Antibody swaps against a PF0610-like zinc ribbon protein

A lone tryptophan sits on a helix of our target, an archaeal PF0610-like rubredoxin-like zinc beta-ribbon domain-containing protein. The binder is an antibody Fv, numbered sequentially along each chain. Every structure here, and every verdict on whether binding rises, falls or holds, is computed rather than measured.

Target: MTRCRDIIELLSKQAMTLRELAEWFHADTKELLIDLEHISQIIKPGKLVMDPSVCRTCGYVFKDRENRRRPSKCPKCKAEKVSEPVFSIEI

Starting antibody: VH: EVQLVESGGGLVQPGGSLRLSCAASGFTFSKSYIHWVRQAPGKGLEWVAYIEPAKDKKYYADSVKGRFTISADTSKNTAYLQMNSLRAEDTAVYYCARSRARRNRILPYLDYWGQGTLVTVSS VL: DIQMTQSPSSLSASVGDRVTITCRASQSIDVDLAWYQQKPGKAPKLLIYSAAVLRSGVPSRFSGSRSGTDFTLTISSLQPEDFATYYCQQGYSEKGWTFGQGTKVEIK

In silico complex, binder last:
């Protein structure tokens, strides 16, 4: 749980992608998704906020499950200009 | 909770000066961008300026460039708008608002706003 | 600088109506478009960012979309609390953000 405390502190100060968190902690993105899920269940006061992926071409907003797969292609218009999901904590 | 509170508005004559303050709380001030947005009576919103407090990086709308100066004091969690050479068209409610940062770039939306402070420039 | 042309300037609608507001950018702004609601005497409130992402706590009757440089805000079933003025805003240019001129939604 030490990493979860460090994630909470970091995301309280800045918004980060899953890839950026992985670089910061030298951890697998799959492990970090588990940590983020845990944080979302236990954090109080405050909440974990995810800014979802958006297709830069048509504006399609990716669903929660699609975001966990790090989407790279829009299912609506097929464009490969997709933003990464961004995580933060709001108190 | 995130809060932004403006102060310093009032009545001033053309050519005069006024300094607005935006007191911030509930977030990491140095890791955010603070904006001023104004609204003339009965008119729409006009973006005025923003600052990244930690880096003293500033941008201004052309309508105020050279007359207004945005600044920040990170020790007081407060941003300022120094308004000089005021004109009648500067009459407006002035809002401060926050945008967040990611990897040292500004996020392109204003998620929290203050209540506004009225500036009237009139003889 | 990037001009945001919002239409219509005003509209009258009844509770339950579907309302659509359009904002056109003078050049590509990617998805760096936000929508705000403002009621008289109050500060604007963020509704939608990144063209289509609802802010937490915003009712699902609000939605946004992009087609090229055209952006839309839709209210699927207008409620009494939705009578307000709506603004779009581009944040694509670091050297100058701009708002549309606003759309006033009034009771018919």
């Amino acid at each position: 749980m030490t990493r979860c405390r460090d994630i909470i502190e970091l995301l309280s100060k800045q918004a980060m992608t899953l890839r950026e968190l992985a670089e910061w902690f030298h951890a697998d993105t799959k492990e970090l998704l588990i940590d983020l899920e845990h944080i979302s269940q236990i954090i109080k006061p405050g909440k974990l906020v995810m800014d979802p992926s958006v297709c830069r071409t048509c504006g399609y907003v990716f669903k929660d499950r699609e975001n966990r797969r790090r989407p790279s292609k829009c299912p609506k218009c097929k464009a490969e200009k997709v933003s990464e999901p961004v995580f933060s904590i709001e108190i | 909770e995130v809060q932004l509170v403006e102060s310093g508005g009032g009545l001033v004559q053309p050519g005069g000066s006024l300094r607005l303050s935006c007191a911030a709380s509930g977030f990491t001030f140095s890791k955010s961008y603070i904006h001023w947005v104004r609204q003339a009576p009965g008119k729409g919103l006009e973006w005025v300026a923003y600052i990244e407090p930690a880096k003293d990086k500033k941008y201004y709308a052309d309508s105020v460039k050279g007359r207004f100066t945005i600044s920040a004091d990170t020790s007081k969690n407060t941003a300022y708008l120094q308004m000089n050479s005021l004109r009648a068209e500067d009459t407006a409610v002035y809002y401060c608002a926050r945008s967040r940062a990611r990897r040292n770039r500004i996020l392109p939306y204003l998620d929290y706003w203050g209540q506004g402070t009225l500036v009237t420039v009139s003889s | 600088d990037i001009q945001m042309t919002q239409s219509p300037s005003s509209l009258s609608a009844s509770v339950g109506d579907r309302v659509t507001i359009t904002c056109r950018a003078s050049q590509s702004i990617d998805v760096d478009l936000a929508w705000y609601q403002q009621k008289p005497g109050k500060a604007p409130k963020l509704l939608i960012y990144s063209a289509a992402v609802l802010r937490s706590g915003v009712p699902s009757r609000f939605s946004g979309s992009r087609s090229g440089t055209d952006f839309t805000l839709t209210i699927s079933s207008l409620q009494p609390e939705d009578f307000a003025t709506y603004y779009c805003q581009q944040g694509y240019s670091e050297k100058g953000w701009t708002f549309g001129q606003g759309t006033k939604v009034e009771i018919k």

Each round is compared with the parent sequence, the best design so far, which only an improvement replaces.

Round 1. Problem: Is heavy-chain Ala101Ile, in CDR-H3, predicted to improve on the parent sequence? Solution: No, it is a step backward. Alanine only grazes target Ala15, and the isoleucine variant finds no reliable binding position. So faint a contact does not explain the loss.

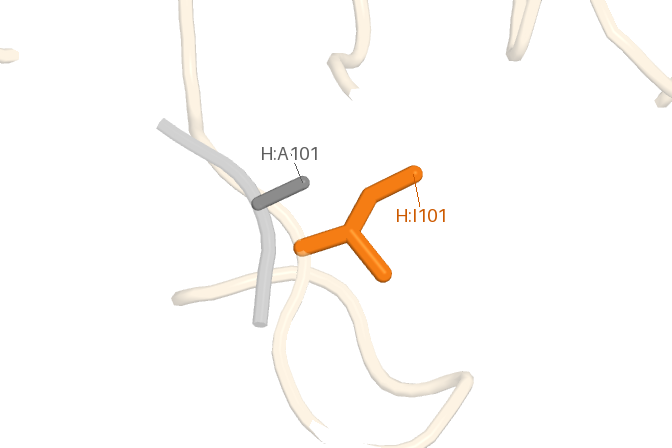
Heavy-chain Ala101Ile, with the old side chain gray and the new orange; target residues, blue in these close-ups, are too distant to appear. Throughout, dashed lines are the polar contacts of just the one model drawn; the discussion ignores those that don't recur across predictions.

Round 2. Problem: If we make heavy-chain Lys31Tyr in CDR-H1, does binding suffer? Solution: No, predicted binding improves, and we keep the swap. Lysine hardly reaches target Lys13, whereas tyrosine packs against it, plausibly because a neutral ring suits its hydrocarbon stem without repelling its charge. Heavy-chain Thr28, Ala101 and Arg103 gain hydrogen bonds along target Ser12 to Ala15, although heavy-chain Arg100 loses its salt bridge to target Asp51.

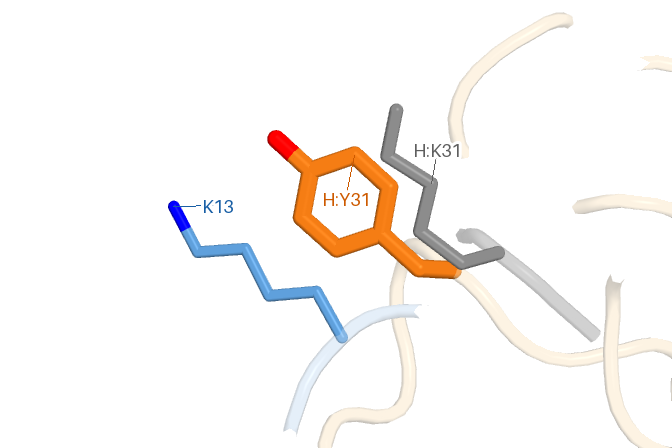
Heavy-chain Lys31Tyr with target Lys13.

Round 3. Problem: Is binding impaired by heavy-chain Arg102His with light-chain Ala52Val? Solution: Yes, severely, the prediction says. In the parent sequence, Arg102 lies against target Ala15 and Val86 and forms a salt bridge with Glu20, while Ala52 brushes target Gly59 and Val61. The variant has no dependable placement. Shorter, mostly neutral histidine probably cannot replace that bridge, but valine may share the blame.

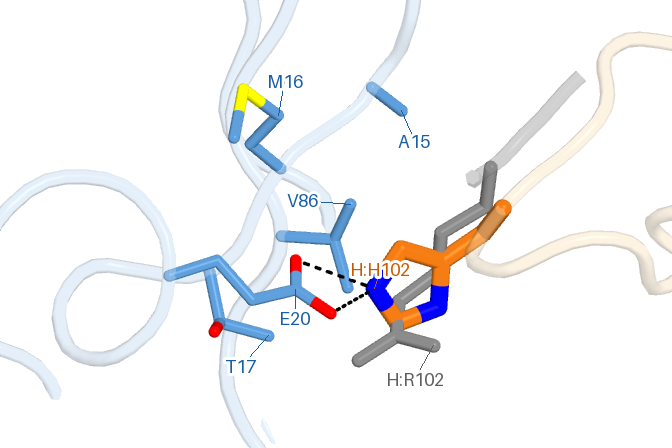
Heavy-chain Arg102His with target Ala15, Met16, Thr17, Glu20 and Val86.

Round 4. Problem: Would heavy-chain Arg100Tyr and Leu107Gln compromise the antibody's hold? Solution: Yes, the predicted hold is far weaker. Arg100 hydrogen-bonds to target Ser88 and the Ile89 backbone and pairs with Glu90; Leu107 skims target Ala15 and Asp51. The variant cannot be placed with confidence. Losing arginine's polar network is a likely cause, though the swaps are not separated.

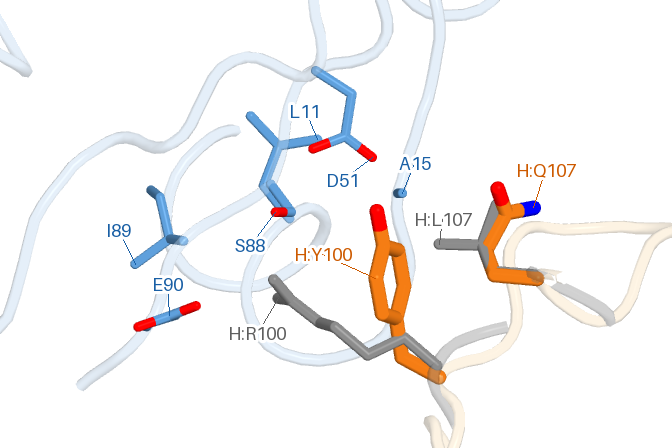
Heavy-chain Arg100Tyr and Leu107Gln, laid onto the parent's pose, with target Leu11, Ala15, Asp51, Ser88, Ile89 and Glu90.

Round 5. Problem: What do heavy-chain Gly26Val and Ala101Leu do to binding? Solution: Nothing notable is predicted, so the parent sequence stays. Position 26 remains at the fringe of target Ile91. Leu101 keeps the backbone hydrogen bond with target Ala15 and adds packing on Gln14, while heavy-chain Thr28 loses its bond to target Ser12.

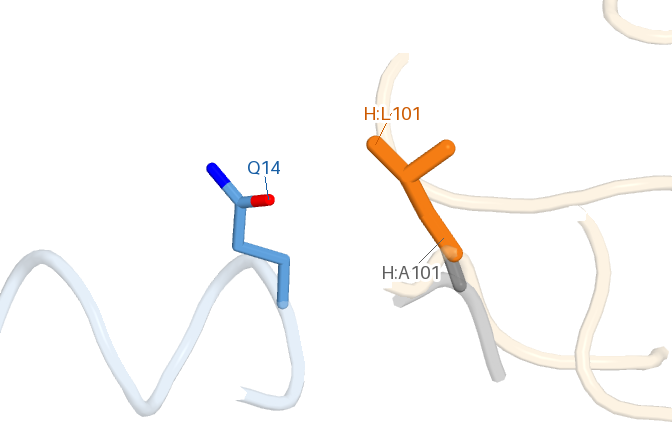
Heavy-chain Ala101Leu with target Gln14.

Round 6. Problem: Are heavy-chain Tyr31Trp and light-chain Ser50Tyr predicted to beat the parent sequence? Solution: No, they fall behind. Tryptophan extends the packing from target Lys13 to Gln14, and Tyr50, like serine, makes only glancing contact. Heavy-chain Arg103 loses its hydrogen bond to target Gln14. Added bulk may disturb the fit, but we cannot say at which position.

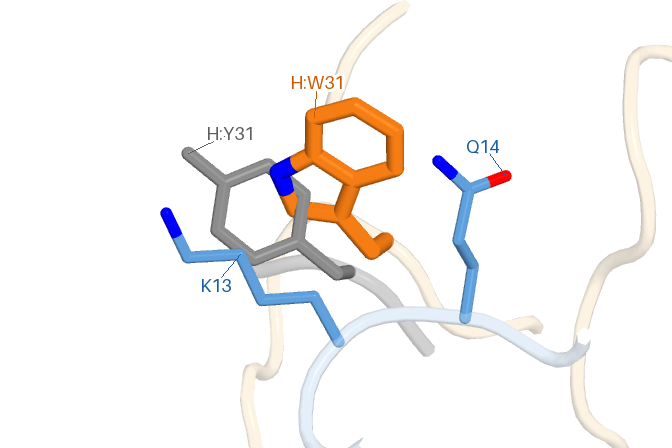
Heavy-chain Tyr31Trp with target Lys13 and Gln14.

Round 7. Problem: With heavy-chain Tyr112Arg and light-chain Asp30Arg, would binding suffer? Solution: Yes, predicted binding suffers greatly. Tyr112 scarcely meets target Glu90, but Asp30, in CDR-L1, packs and forms a salt bridge with target Arg56. No trustworthy complex emerges for the variant. Facing arginine with arginine is the natural suspect, although it is not tested alone.

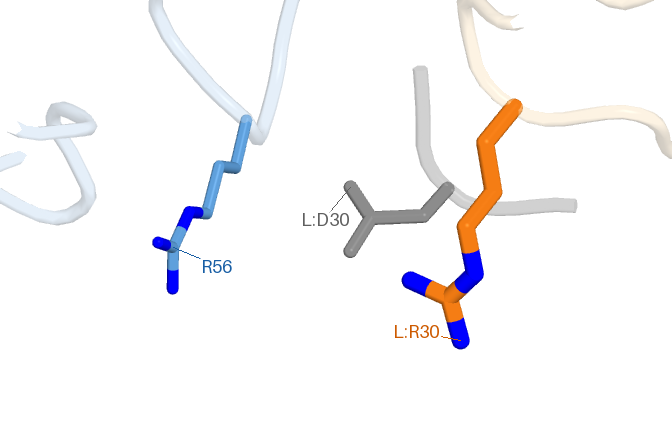
Light-chain Asp30Arg with target Arg56.

Round 8. Problem: Does heavy-chain Tyr109Phe impair binding? Solution: No, predicted binding is preserved, and the parent sequence stands. Removing the hydroxyl removes the hydrogen bond to target Asp51. Heavy-chain Arg100 switches its salt bridge from target Glu90 to Asp51, and heavy-chain Tyr112 bonds to Glu90, which may compensate.

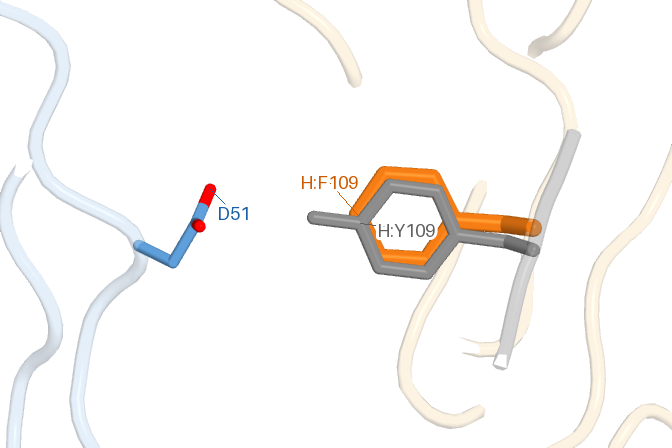
Heavy-chain Tyr109Phe with target Asp51.

Round 9. Problem: Is heavy-chain Arg100Met likely to loosen the hold? Solution: Yes, the modelled hold weakens. Methionine packs against target Gln14 and Ser88 but gives up arginine's hydrogen bonds and its salt bridge to Glu90. Together with round 4, this suggests that length or bulk cannot substitute for arginine's polar tip.

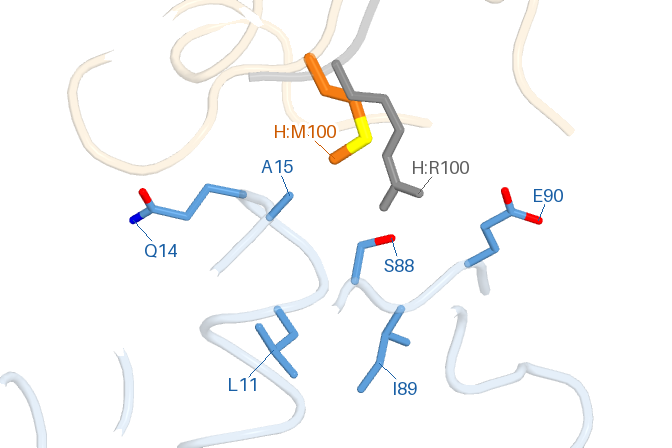
Heavy-chain Arg100Met with target Leu11, Gln14, Ala15, Ser88, Ile89 and Glu90.

Round 10. Problem: How do light-chain Asp30Gln and Tyr49Asp affect binding? Solution: They are predicted to weaken it sharply. Asp30 pairs with target Arg56, and framework Tyr49 packs against and hydrogen-bonds to target Asp51. The variant settles nowhere convincingly. Either neutralizing the first pair or bringing acid toward acid in the second could be responsible.

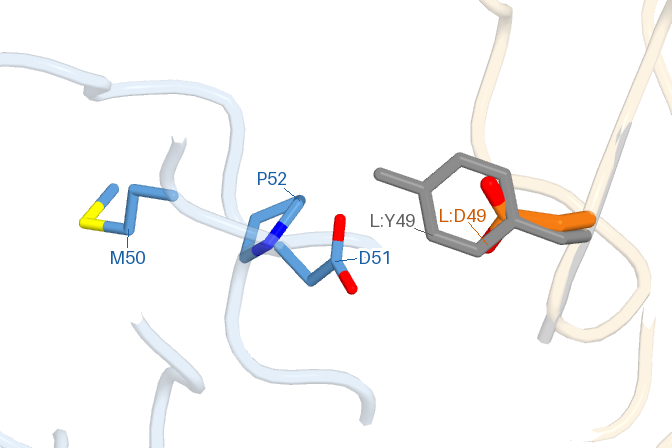
Light-chain Tyr49Asp with target Met50, Asp51 and Pro52.

Round 11. Problem: Is heavy-chain Ala101Gly a predicted improvement? Solution: No, it is roughly equal, and we leave it behind. Glycine retains the backbone hydrogen bond with target Ala15, as leucine does. This contact apparently needs no side chain, though the isoleucine result warns that not every side chain fits.

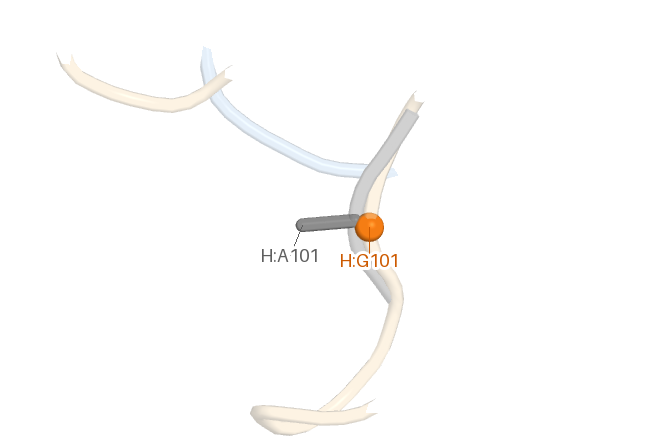
Heavy-chain Ala101Gly, with no target residue near enough to draw.

Round 12. Problem: If we make heavy-chain Arg103Phe and light-chain Val31Ile, does binding suffer? Solution: No, predicted binding improves, and both enter the parent sequence. Arg103 rests against target Glu20; phenylalanine also covers Met16 and Trp24, keeps the bond to Gln14 and adds a backbone bond with Ala15. Ile31 extends valine's packing from target Arg56 to Val54. Heavy-chain Arg100 loses its bridge to target Glu90. Fuller nonpolar contact probably helps, but the credit cannot be divided.

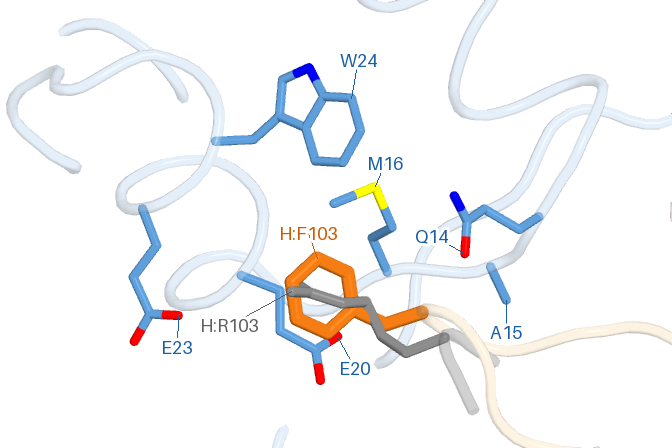
Heavy-chain Arg103Phe with target Gln14, Ala15, Met16, Glu20, Glu23 and Trp24.

Round 13. Problem: Is binding impaired by heavy-chain Thr28Ala and Tyr109Arg? Solution: Not at all; predicted binding is greatly enhanced, and we keep both. Position 28 only grazes target Ser12, before and after. Tyr109 by now hardly reaches target Asp51, whereas arginine forms a salt bridge with it. Heavy-chain Arg100 gains hydrogen bonds to the target backbone at Ser12 and Ile89. The charge pair is the likelier contributor, though it is not isolated.

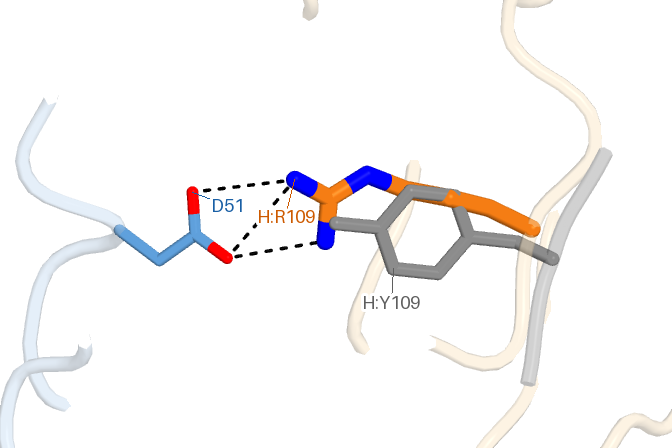
Heavy-chain Tyr109Arg with target Asp51.

Round 14. Problem: Would heavy-chain Ala101Tyr with light-chain Ile31Asp compromise the hold? Solution: Yes, badly, according to the model. Tyr101 keeps alanine's contacts with target Gln14 and Ala15, but heavy-chain Phe103 and Leu107 lose theirs with Ala15. Asp31 surrenders isoleucine's packing on target Val54 and Arg56, and light-chain Asp30 loses its salt bridge. Both regions are disturbed, so either swap may be at fault.

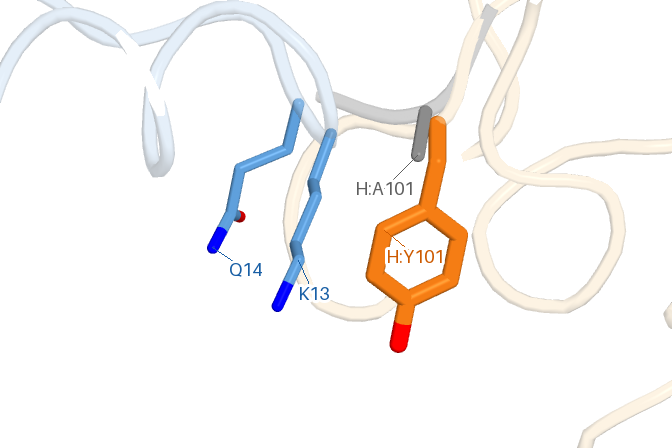
Heavy-chain Ala101Tyr with target Lys13 and Gln14.

Round 15. Problem: What does heavy-chain Arg98Val do to binding? Solution: It weakens predicted binding. Arginine is only just within reach of target Glu90, valine makes no lasting contact, and heavy-chain Leu107 slips off target Ala15. Perhaps Arg98, at the base of CDR-H3, supports the loop's shape.

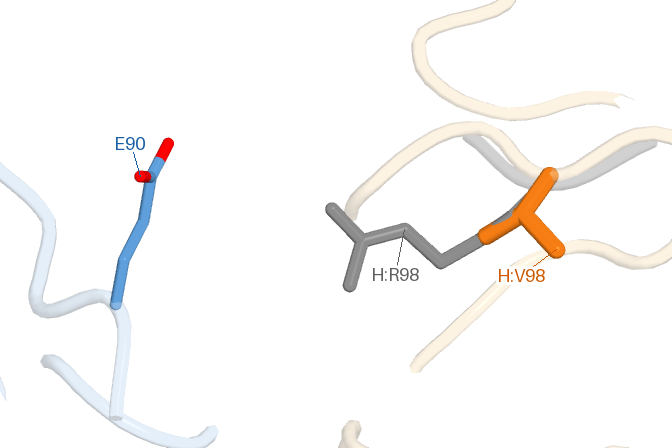
Heavy-chain Arg98Val with target Glu90.

Round 16. Problem: Is light-chain Ala51Val, in CDR-L2, predicted to surpass the parent sequence? Solution: No, the two are about level. Valine packs against target Gly59, which Ala51 does not steadily reach, but light-chain Ala52 loses that same contact. The exchange seems to cancel out.

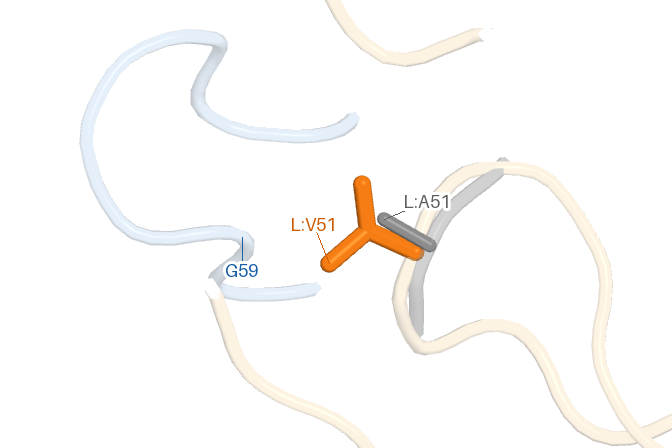
Light-chain Ala51Val with target Gly59.

The best design is that of round 13, predicted to bind far better than the start. It carries heavy-chain Thr28Ala, Lys31Tyr, Arg103Phe and Tyr109Arg, plus light-chain Val31Ile.

Final antibody: VH: EVQLVESGGGLVQPGGSLRLSCAASGFAFSYSYIHWVRQAPGKGLEWVAYIEPAKDKKYYADSVKGRFTISADTSKNTAYLQMNSLRAEDTAVYYCARSRARFNRILPRLDYWGQGTLVTVSS VL: DIQMTQSPSSLSASVGDRVTITCRASQSIDIDLAWYQQKPGKAPKLLIYSAAVLRSGVPSRFSGSRSGTDFTLTISSLQPEDFATYYCQQGYSEKGWTFGQGTKVEIK

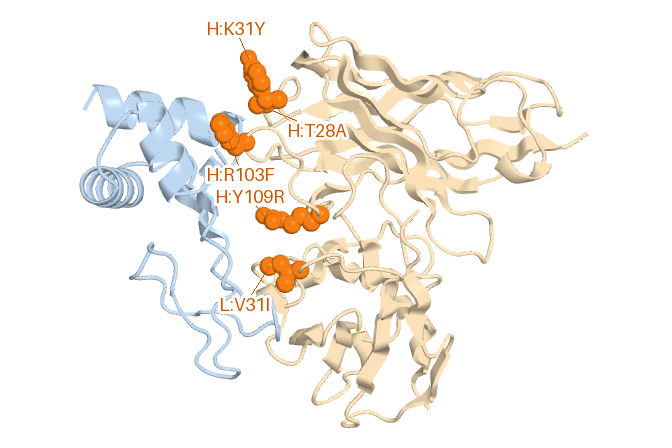
The final complex, target pale blue and antibody pale orange, with side chains that differ from the start as orange spheres.

What does this target want? In the heavy chain, the predictions favor Tyr31 against target Lys13, an aromatic ring at 103 over target Met16 and Trp24, and a modest side chain at 101, whose backbone pairs with target Ala15. They favor arginines at 102 and 109 for target Glu20 and Asp51, at 100 for the target backbone at Leu11, Ser12 and Ile89, and at the loop base, 98. In the light chain, they favor Asp30 opposite target Arg56, nonpolar Ile31 against target Val54 and Arg56, and Tyr49 on target Asp51. Several of these preferences rest on paired swaps. The predictions discourage stripping out those arginines, putting isoleucine at heavy-chain 101, and facing target Arg56 or Asp51 with a like charge.